Client: My target is an RHS repeat-associated core domain-containing protein from Prevotellaceae, possibly just one domain of it: MRENPENKGFTNGKYYYYQTTNGNWDIGPGIDKAKQTDAFNKRAVRGFTPTEMNAEVMQRAKNTFAQVDKALKTVTQFPDTVSPQIKEGLADIRYQTGPLVSNYPKLLKAVATGNVKDMAKESKVYFWDNKKKAMSFDKKRFDTRMKENFHYRNGGHLSRKVLRQLSEDFRPTNRLV

The starting design is a 67-residue minibinder: SNVRMLERALPITEREERQTGQKEPFKKPLSVIRQAIKDQKALPDEALFLRYKAQIKQELKILIAKI

Predicted complex (target, then binder):
């Protein structure tokens, strides 16, 4: 489990809430007890098998990408034309900061138009740093997202792949039913 | 549906122009896509659409070879 590599909270074949070093309660890949409904937390008392935990994680991933698509629909009619890598970056920012439409409208526009300069500018996340009494830039997560999600000037290879896929929509119509 | 297919192609192609940073290879494909949208909105015509469809496929093949 990527977000729980030591498989914490796994006992007798099931996942249970466990306490993190920060005093928070997590289950599975980092589902935060404080953010869940009472119904979910009541269910979690019985534990989740690996199959049940995977189903929960997959449903949460589906819900997250549905919210990313919904946010992209505010700036484009064709959210499905945005690459999965970019959608993962948007999902990561949403997880970190909350709703994209209210918090990152300019990032959504930059993604829809493919403006790499604006994507870099508008994907920066700041947090309150109590030691400095000031807002601080989350440089590490920014650098990771730029490398893994938003850096798509990786030569012509990726663009050729996208354009090749597009060209298949324009093939001659000699289809057998 | 024909117009929607063309309208989908435009932002994809424009996005890849920005991502490659190359303008010249994209001039003709973008011009043809934009013209196809304009003509199909003005007068939906299946025969004209099929000619544009074939032309766009050819222009995309040429573009892929250039970038």
């Amino acid at each position: 489990m990527r977000e729980n590599p030591e498989n914490k909270g796994f006992t007798n074949g099931k996942y249970y809430y466990y306490q993190t070093t920060n005093g928070n309660w997590d289950i599975g890949p980092g589902i935060d007890k404080a953010k869940q409904t009472d119904a979910f937390n009541k269910r979690a008392v019985r534990g989740f098998t690996p199959t049940e935990m995977n189903a929960e994680v997959m449903q949460r991933a589906k819900n997250t990408f549905a919210q990313v698509d919904k946010a992209l629909k505010t700036v484009t009619q064709f959210p499905d034309t945005v690459s999965p890598q970019i959608k993962e970056g948007l999902a990561d920012i949403r997880y970190q900061t909350g709703p994209l439409v209210s918090n990152y409208p300019k990032l959504l526009k930059a993604v829809a138009t493919g403006n790499v300069k604006d994507m870099a500018k508008e994907s920066k996340v700041y947090f309150w740093d109590n030691k400095k009494k000031a807002m601080s830039f989350d440089k590490k997560r920014f650098d990771t997202r730029m490398k893994e999600n938003f850096h798509y000037r990786n030569g012509g290879h990726l663009s050729r792949k996208v354009l090749r896929q597009l060209s298949e929509d324009f093939r001659p119509t000699n289809r057998l039913v | 549906s024909n117009v929607r297919m063309l309208e989908r192609a435009l932002p994809i192609t424009e996005r890849e122009e920005r991502q490659t940073g190359q303008k010249e290879p994209f001039k003709k494909p973008l011009s043809v896509i934009r013209q196809a949208i304009k003509d199909q909105k003005a007068l939906p015509d299946e025969a004209l659409f099929l000619r544009y469809k074939a032309q766009i496929k050819q222009e995309l093949k040429i573009l892929i070879a250039k970038i």

How does it sit on the target?

Consultant: Every structure here, and every gain, loss or tie, is computed rather than measured. The binder mainly uses its first and third helices. On helix 1, Arg8 forms salt bridges with the target's Asp80 and Asp169, Ile12 rests against its Thr81 and Leu166, and Glu16 hydrogen-bonds to its Ser159. Helix 3 follows the target helix bearing Leu163, Leu166 and Phe170. The binder's Met5, Leu6, Ala9 and Ile56 gather around that phenylalanine, while Phe26 reaches target Leu163 from helix 2.

Client: If R15N goes into the binder, is the complex more or less stable?

Consultant: About equally stable, by prediction, so the start remains the running best. Arg15, on helix 1, hydrogen-bonds to target Thr81 and the backbone of Ala112, whereas asparagine makes no lasting contact. Those bonds apparently add little net stability here.

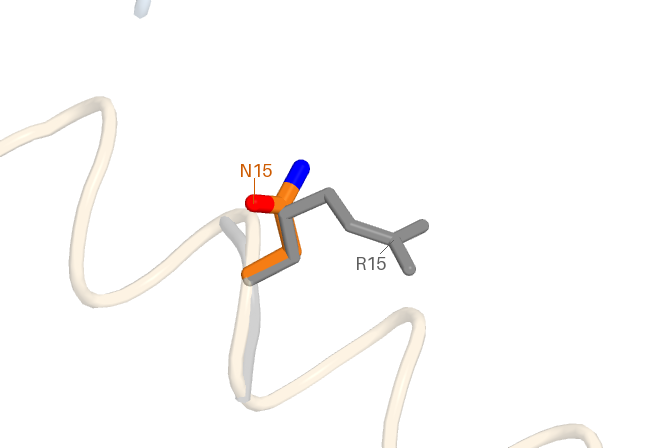
R15N, with the old binder overlaid on the new pose, the old side chain gray and the new orange; target residues, otherwise blue, are too distant to appear. In every panel, a dashed line is a polar contact in that particular model; the text counts only contacts that most of the models share.

Client: Do L6T and Q19W together hurt or help binding?

Consultant: They hurt predicted binding. On helix 1, Leu6 lies against target Phe170, and Gln19 grazes target Arg153 and Ser159. The mutant cannot be placed reliably, so poorer cover of the ring and crowding by tryptophan are only possibilities.

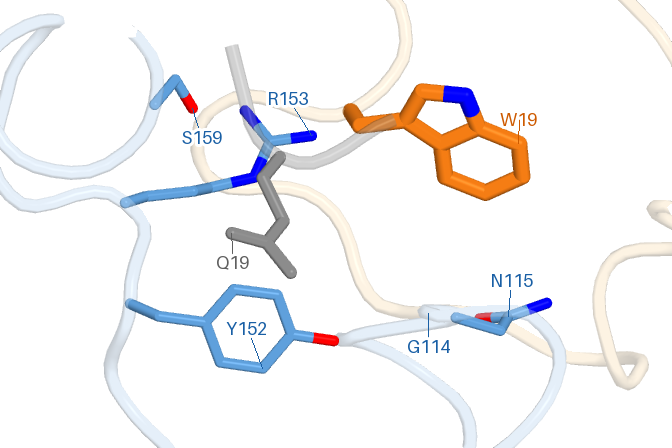
Q19W, overlaid on the earlier design's pose, with target Gly114, Tyr152, Arg153 and Ser159.

Client: So if I introduce R8I and E16T, does binding go down?

Consultant: Yes, it is expected to drop. Isoleucine cannot form Arg8's salt bridges, and threonine has less reach than Glu16, which spans target Ser159, Val162 and Leu163. Either could matter, but there is no dependable bound structure to consult.

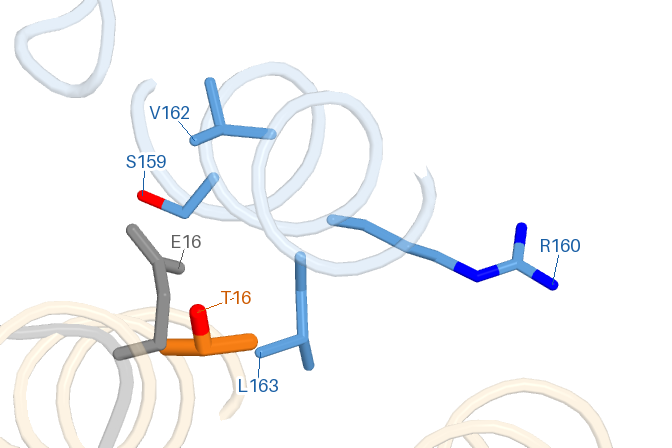
E16T with target Ser159, Arg160, Val162 and Leu163.

Client: Would R18N make the complex more or less stable?

Consultant: Far more stable in the prediction, and this mutant becomes the running best. Arg18, on helix 1, leans on target Thr113 and hydrogen-bonds to its backbone. Asparagine keeps just the bond. A short, neutral side chain may make it with less loss of flexibility, though the contacts alone don't explain so large a gain.

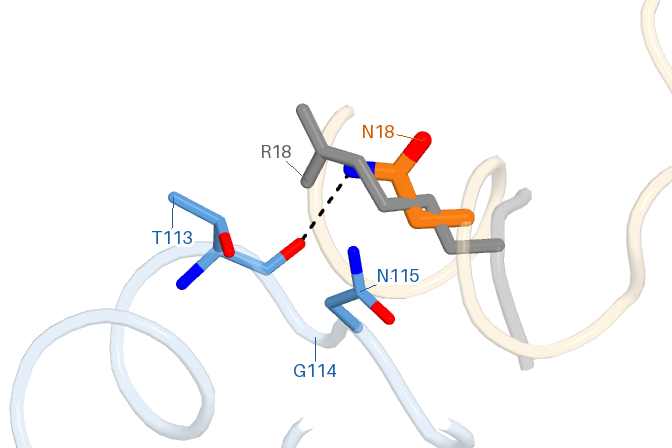
R18N with target Thr113, Gly114 and Asn115.

Client: With Asn18 carried forward, say whether I12V hurts or helps.

Consultant: Neither, as modelled, so Ile12 stays. Valine still meets target Thr81 and Leu166, and the binder's Asn18 picks up target Gly114. A slightly smaller branched hydrocarbon seems sufficient at this spot.

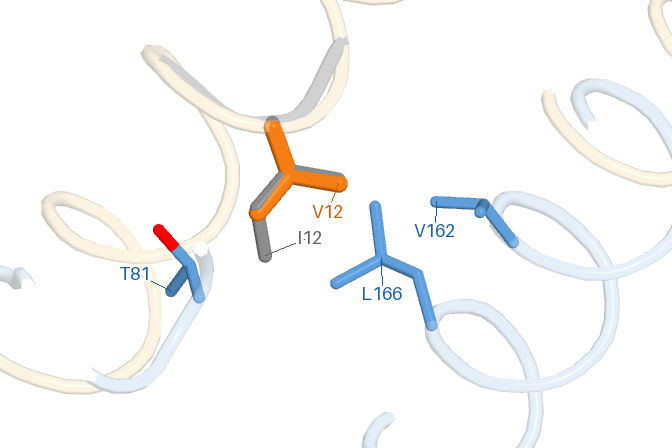
I12V with target Thr81, Val162 and Leu166.

Client: Does binding fall with E16D and L60F?

Consultant: Yes, predicted binding drops sharply. Asp16 still bonds to target Ser159 but trades Val162 and Leu163 for Gly156 and Leu158. On helix 3, position 60 leaves target Leu166 and Ser167 for Ser159, Val162 and Leu163. The binder shifts, and its Arg8 loses target Asp169. The shorter acid, the bulkier ring or both may push the helices out of register.

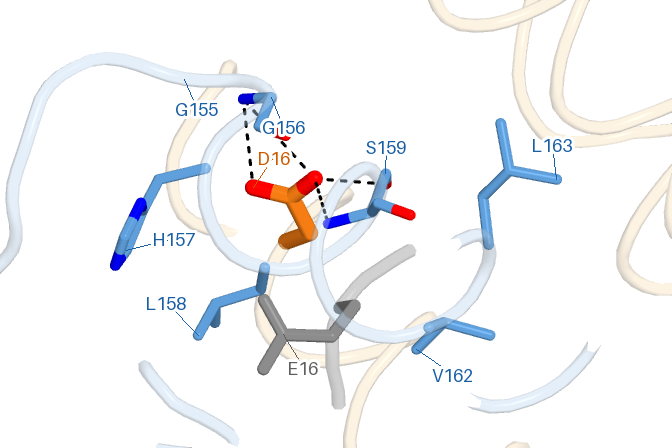
E16D with target Gly156, Leu158, Ser159, Val162 and Leu163.

Client: With P11V and Q19I, is the complex more or less stable?

Consultant: More stable, by computation, and both edits join the running best. Pro11 only skims target Phe78, while valine settles against it. Ile19 keeps glutamine's contact with target Gly114 and exchanges Val116 for Tyr152, and binder Asn18 also gains Gly114. Hydrocarbon against aromatic rings is a plausible benefit, as is removing a proline from helix 1, but neither edit can be credited alone.

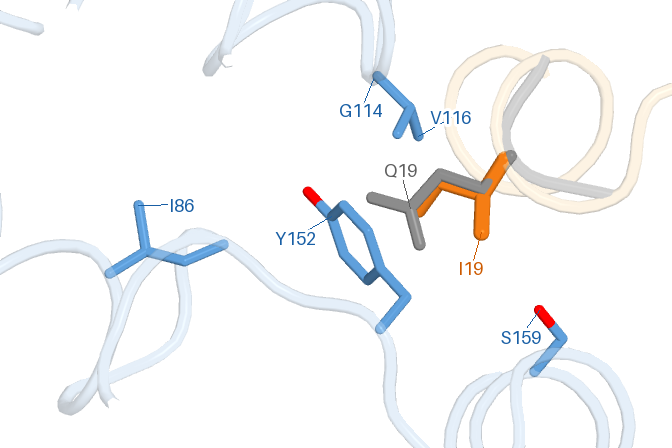
Q19I with target Gly114, Val116 and Tyr152.

Client: Do L6K and E16L help or hurt that design?

Consultant: They are predicted to hurt badly, and the mutant's placement is uncertain. Lysine brings a charge to where Leu6 covers target Phe170, and leucine cannot make Glu16's hydrogen bond to target Ser159. I infer a polarity mismatch at one or both sites.

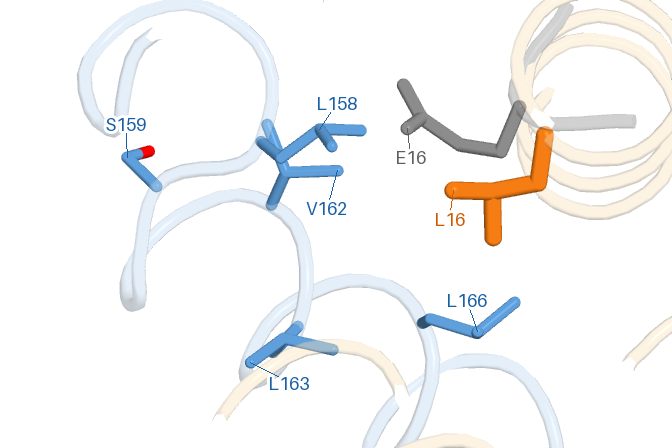
E16L with target Ser159, Val162 and Leu163.

Client: If I introduce M5W, does binding go down?

Consultant: Yes, computed binding drops. Met5 fits against target Asp169 and Phe170, while tryptophan merely brushes Leu166. Its helix 1 neighbours suffer too: Leu6 and Ala9 lose target Phe170, and Arg8 loses its bridge to Asp169. The rigid ring probably cannot fit where flexible methionine does.

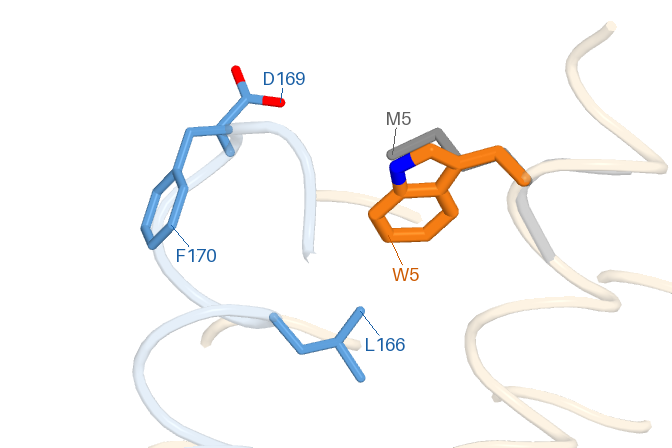
M5W with target Leu166, Asp169 and Phe170.

Client: Would V11M with K53L leave the complex more or less stable?

Consultant: Less stable, the prediction says, despite new contacts. Met11 adds target Thr81 to Phe78. On helix 3, Leu53 lies along target Phe170, Arg171 and Pro172 but lacks lysine's hydrogen bond to the Arg171 backbone. The binder's Met5 and Arg8 also lose target Asp169, so the added packing may not repay what is given up.

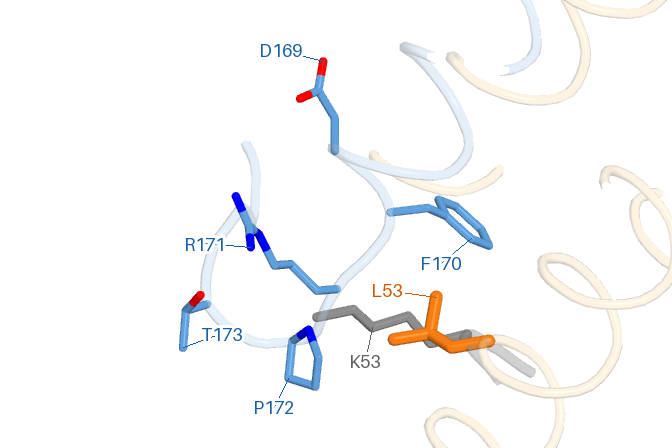
K53L with target Phe170, Arg171 and Pro172.

Client: Say whether E14L with R15K hurts or helps.

Consultant: It hurts greatly in the model. On helix 1, Glu14 only grazes target Thr113, while Arg15 engages target Thr81 and Ala112 through Gly114. Neither replacement holds a contact, the binder moves, and its Lys53 loses the bond to target Arg171. Since R15N is tolerated in the starting design, losing arginine's bonds is an incomplete explanation. Leu14, lysine itself or the changed background may contribute.

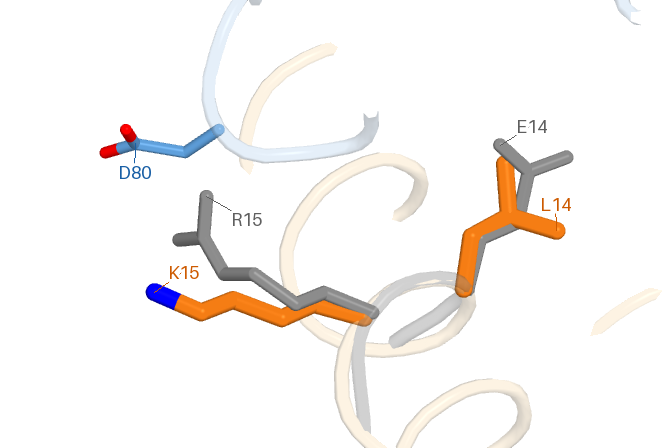
R15K and E14L, with the old binder overlaid on the new pose, and target Asp80.

Client: Does I19V lower binding?

Consultant: No, it is expected to hold steady, and Ile19 stays. Valine reaches the same target residues, Gly114 and Tyr152, so isoleucine's extra carbon seems dispensable.

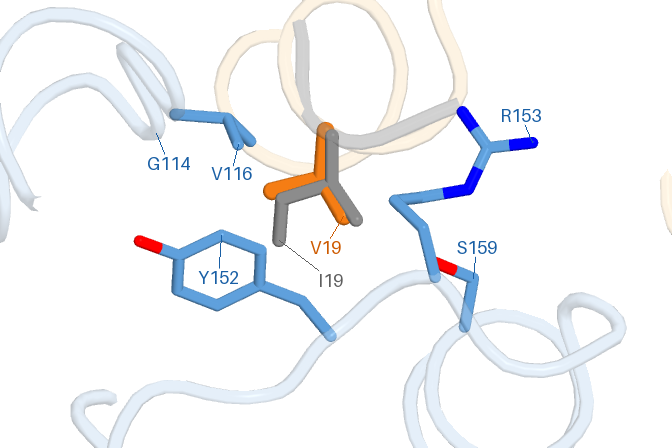
I19V with target Gly114, Val116 and Tyr152.

Client: If R8E and I56V go in, is the complex more or less stable?

Consultant: Less stable, as computed. Glu8 still touches target Phe78 and Thr81, but the salt bridges vanish, leaving a negative charge near target Asp80 and Asp169. Val56, on helix 3, keeps target Phe170, though binder Leu6 loses it. Charge repulsion is the likelier cause, but the two effects aren't separated.

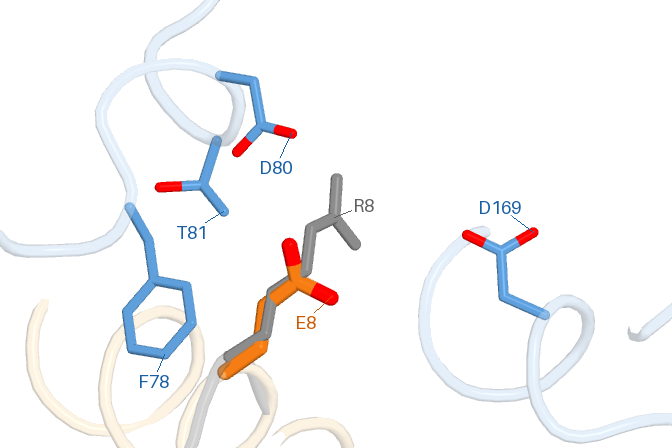
R8E with target Phe78, Asp80, Thr81 and Asp169.

Client: Does R4Y hurt or help?

Consultant: Neither, by prediction, so Arg4 stays. Near the start of helix 1, both side chains rest against target Phe78, which suggests that this contact needs no positive charge.

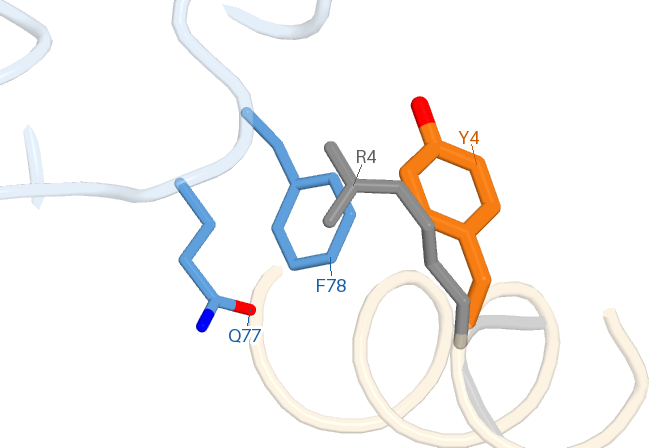
R4Y with target Gln77 and Phe78.

Client: So if I introduce K57G, does binding go down?

Consultant: No, modelled binding holds, and the running best is unchanged. Lys57, on helix 3, bonds to the backbone of target Ser167, touches Phe170 and forms a salt bridge with Glu168. Glycine gives up nearly all of that, and binder Lys53 loses its bond to target Arg171. The contacts don't explain this tolerance.

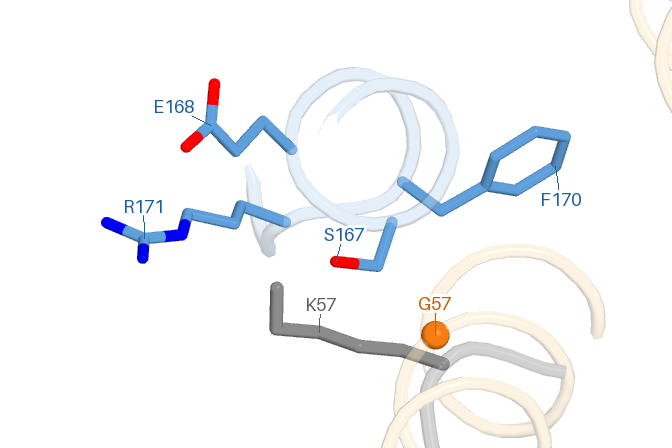
K57G with target Ser167, Glu168, Phe170 and Arg171.

Client: Is the complex more or less stable with E7D and F26R?

Consultant: Far less stable in the prediction, with no trustworthy bound arrangement. Beforehand, Glu7 meets target Phe78 and Phe26 covers target Leu163. Aspartate is shorter and less suited to helix 1, while arginine brings charge to a hydrophobic contact. Either could be responsible.

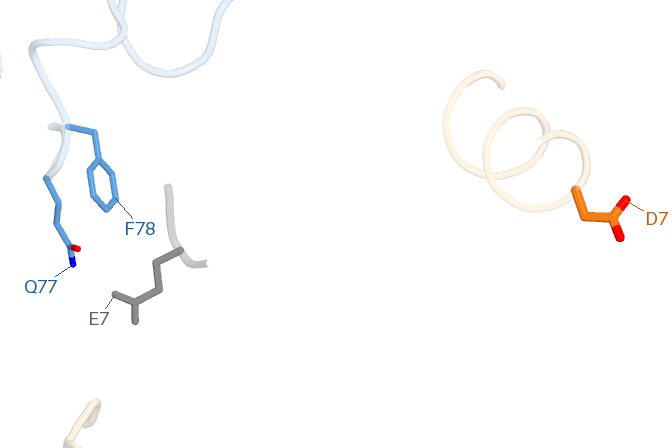
E7D, overlaid on the earlier design's pose, with target Gln77 and Phe78.

Client: Do I12Q and T20N hurt or help?

Consultant: They hurt computed binding. Gln12 keeps target Thr81 and Leu166 and adds Val162, while position 20, further along helix 1, stays in marginal contact near target Ser159. Binder Ile19 slips from target Tyr152 to Val116, and binder Met5 loses target Asp169. Placing a polar amide among hydrophobic side chains may be the cost, although Asn20 could share the blame.

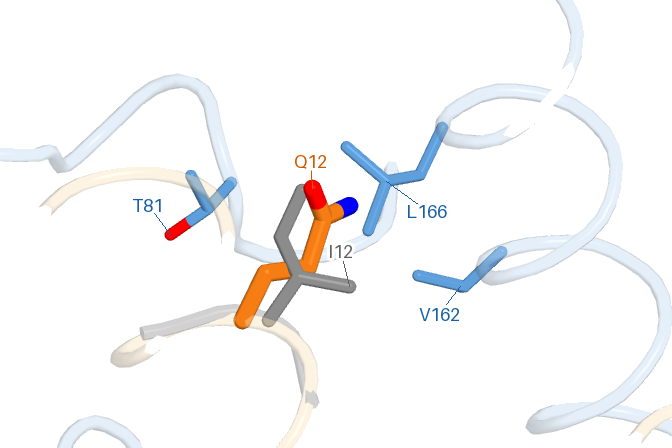
I12Q with target Thr81, Val162 and Leu166.

Client: Does binding drop with R4M?

Consultant: No, it is predicted to stay level, and the edit isn't kept. Methionine only skims target Gln77 and Phe78, so Arg4's closer contact with that ring appears to contribute little.

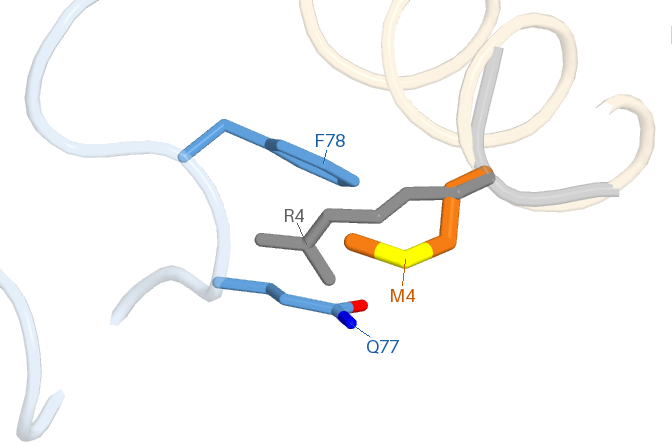
R4M with target Gln77 and Phe78.

Client: Which design comes out best overall?

Consultant: The one carrying P11V, R18N and Q19I, which has a confidently modelled interface and is predicted to bind far better than the start: SNVRMLERALVITEREENITGQKEPFKKPLSVIRQAIKDQKALPDEALFLRYKAQIKQELKILIAKI

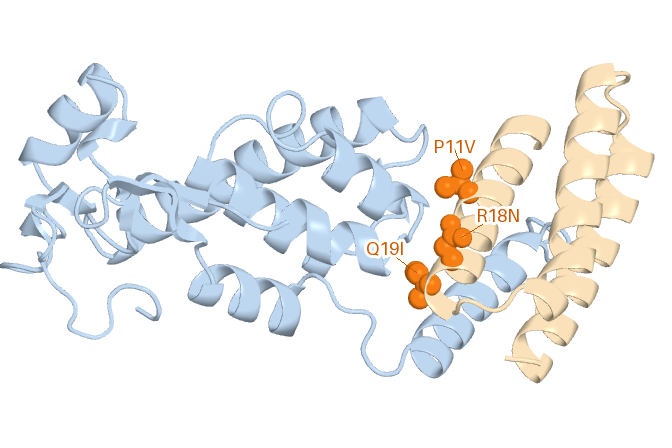
The whole final complex, with the target pale blue, the binder pale orange and the side chains that differ from the start as orange spheres.

Client: What does this target want from a binder?

Consultant: The predictions favor hydrophobic cover over the target's Leu163, Leu166 and Phe170, supplied by binder residues including Met5, Leu6, Ile12, Phe26, Ile56 and Leu60. Around it, they favor Arg8 facing target Asp80 and Asp169, and Glu16 reaching target Ser159. Much of that is inferred from paired edits, though Arg8's bridge to Asp169 repeatedly disappears in poorer mutants.

The clearest single gain comes from a short hydrogen-bonding asparagine at binder position 18, beside the backbone of target Thr113. Branched hydrophobic residues at binder positions 11 and 19 are favored as a pair, against target Phe78 and Tyr152. Valine does about as well as isoleucine at 12 or 19, while the binder also tolerates tyrosine or methionine at 4, glycine at 57 and, in the starting design, asparagine at 15.

The predictions argue against tryptophan at binder position 5 and against combining E14L with R15K, or V11M with K53L. Less certainly, they disfavor polar or charged residues at 6, 12 and 26, large rings at 19 or 60, and replacing Arg8 or Glu16. Side chains that suit their patch and preserve the binder's seating tend to fare better than ones that simply add contacts.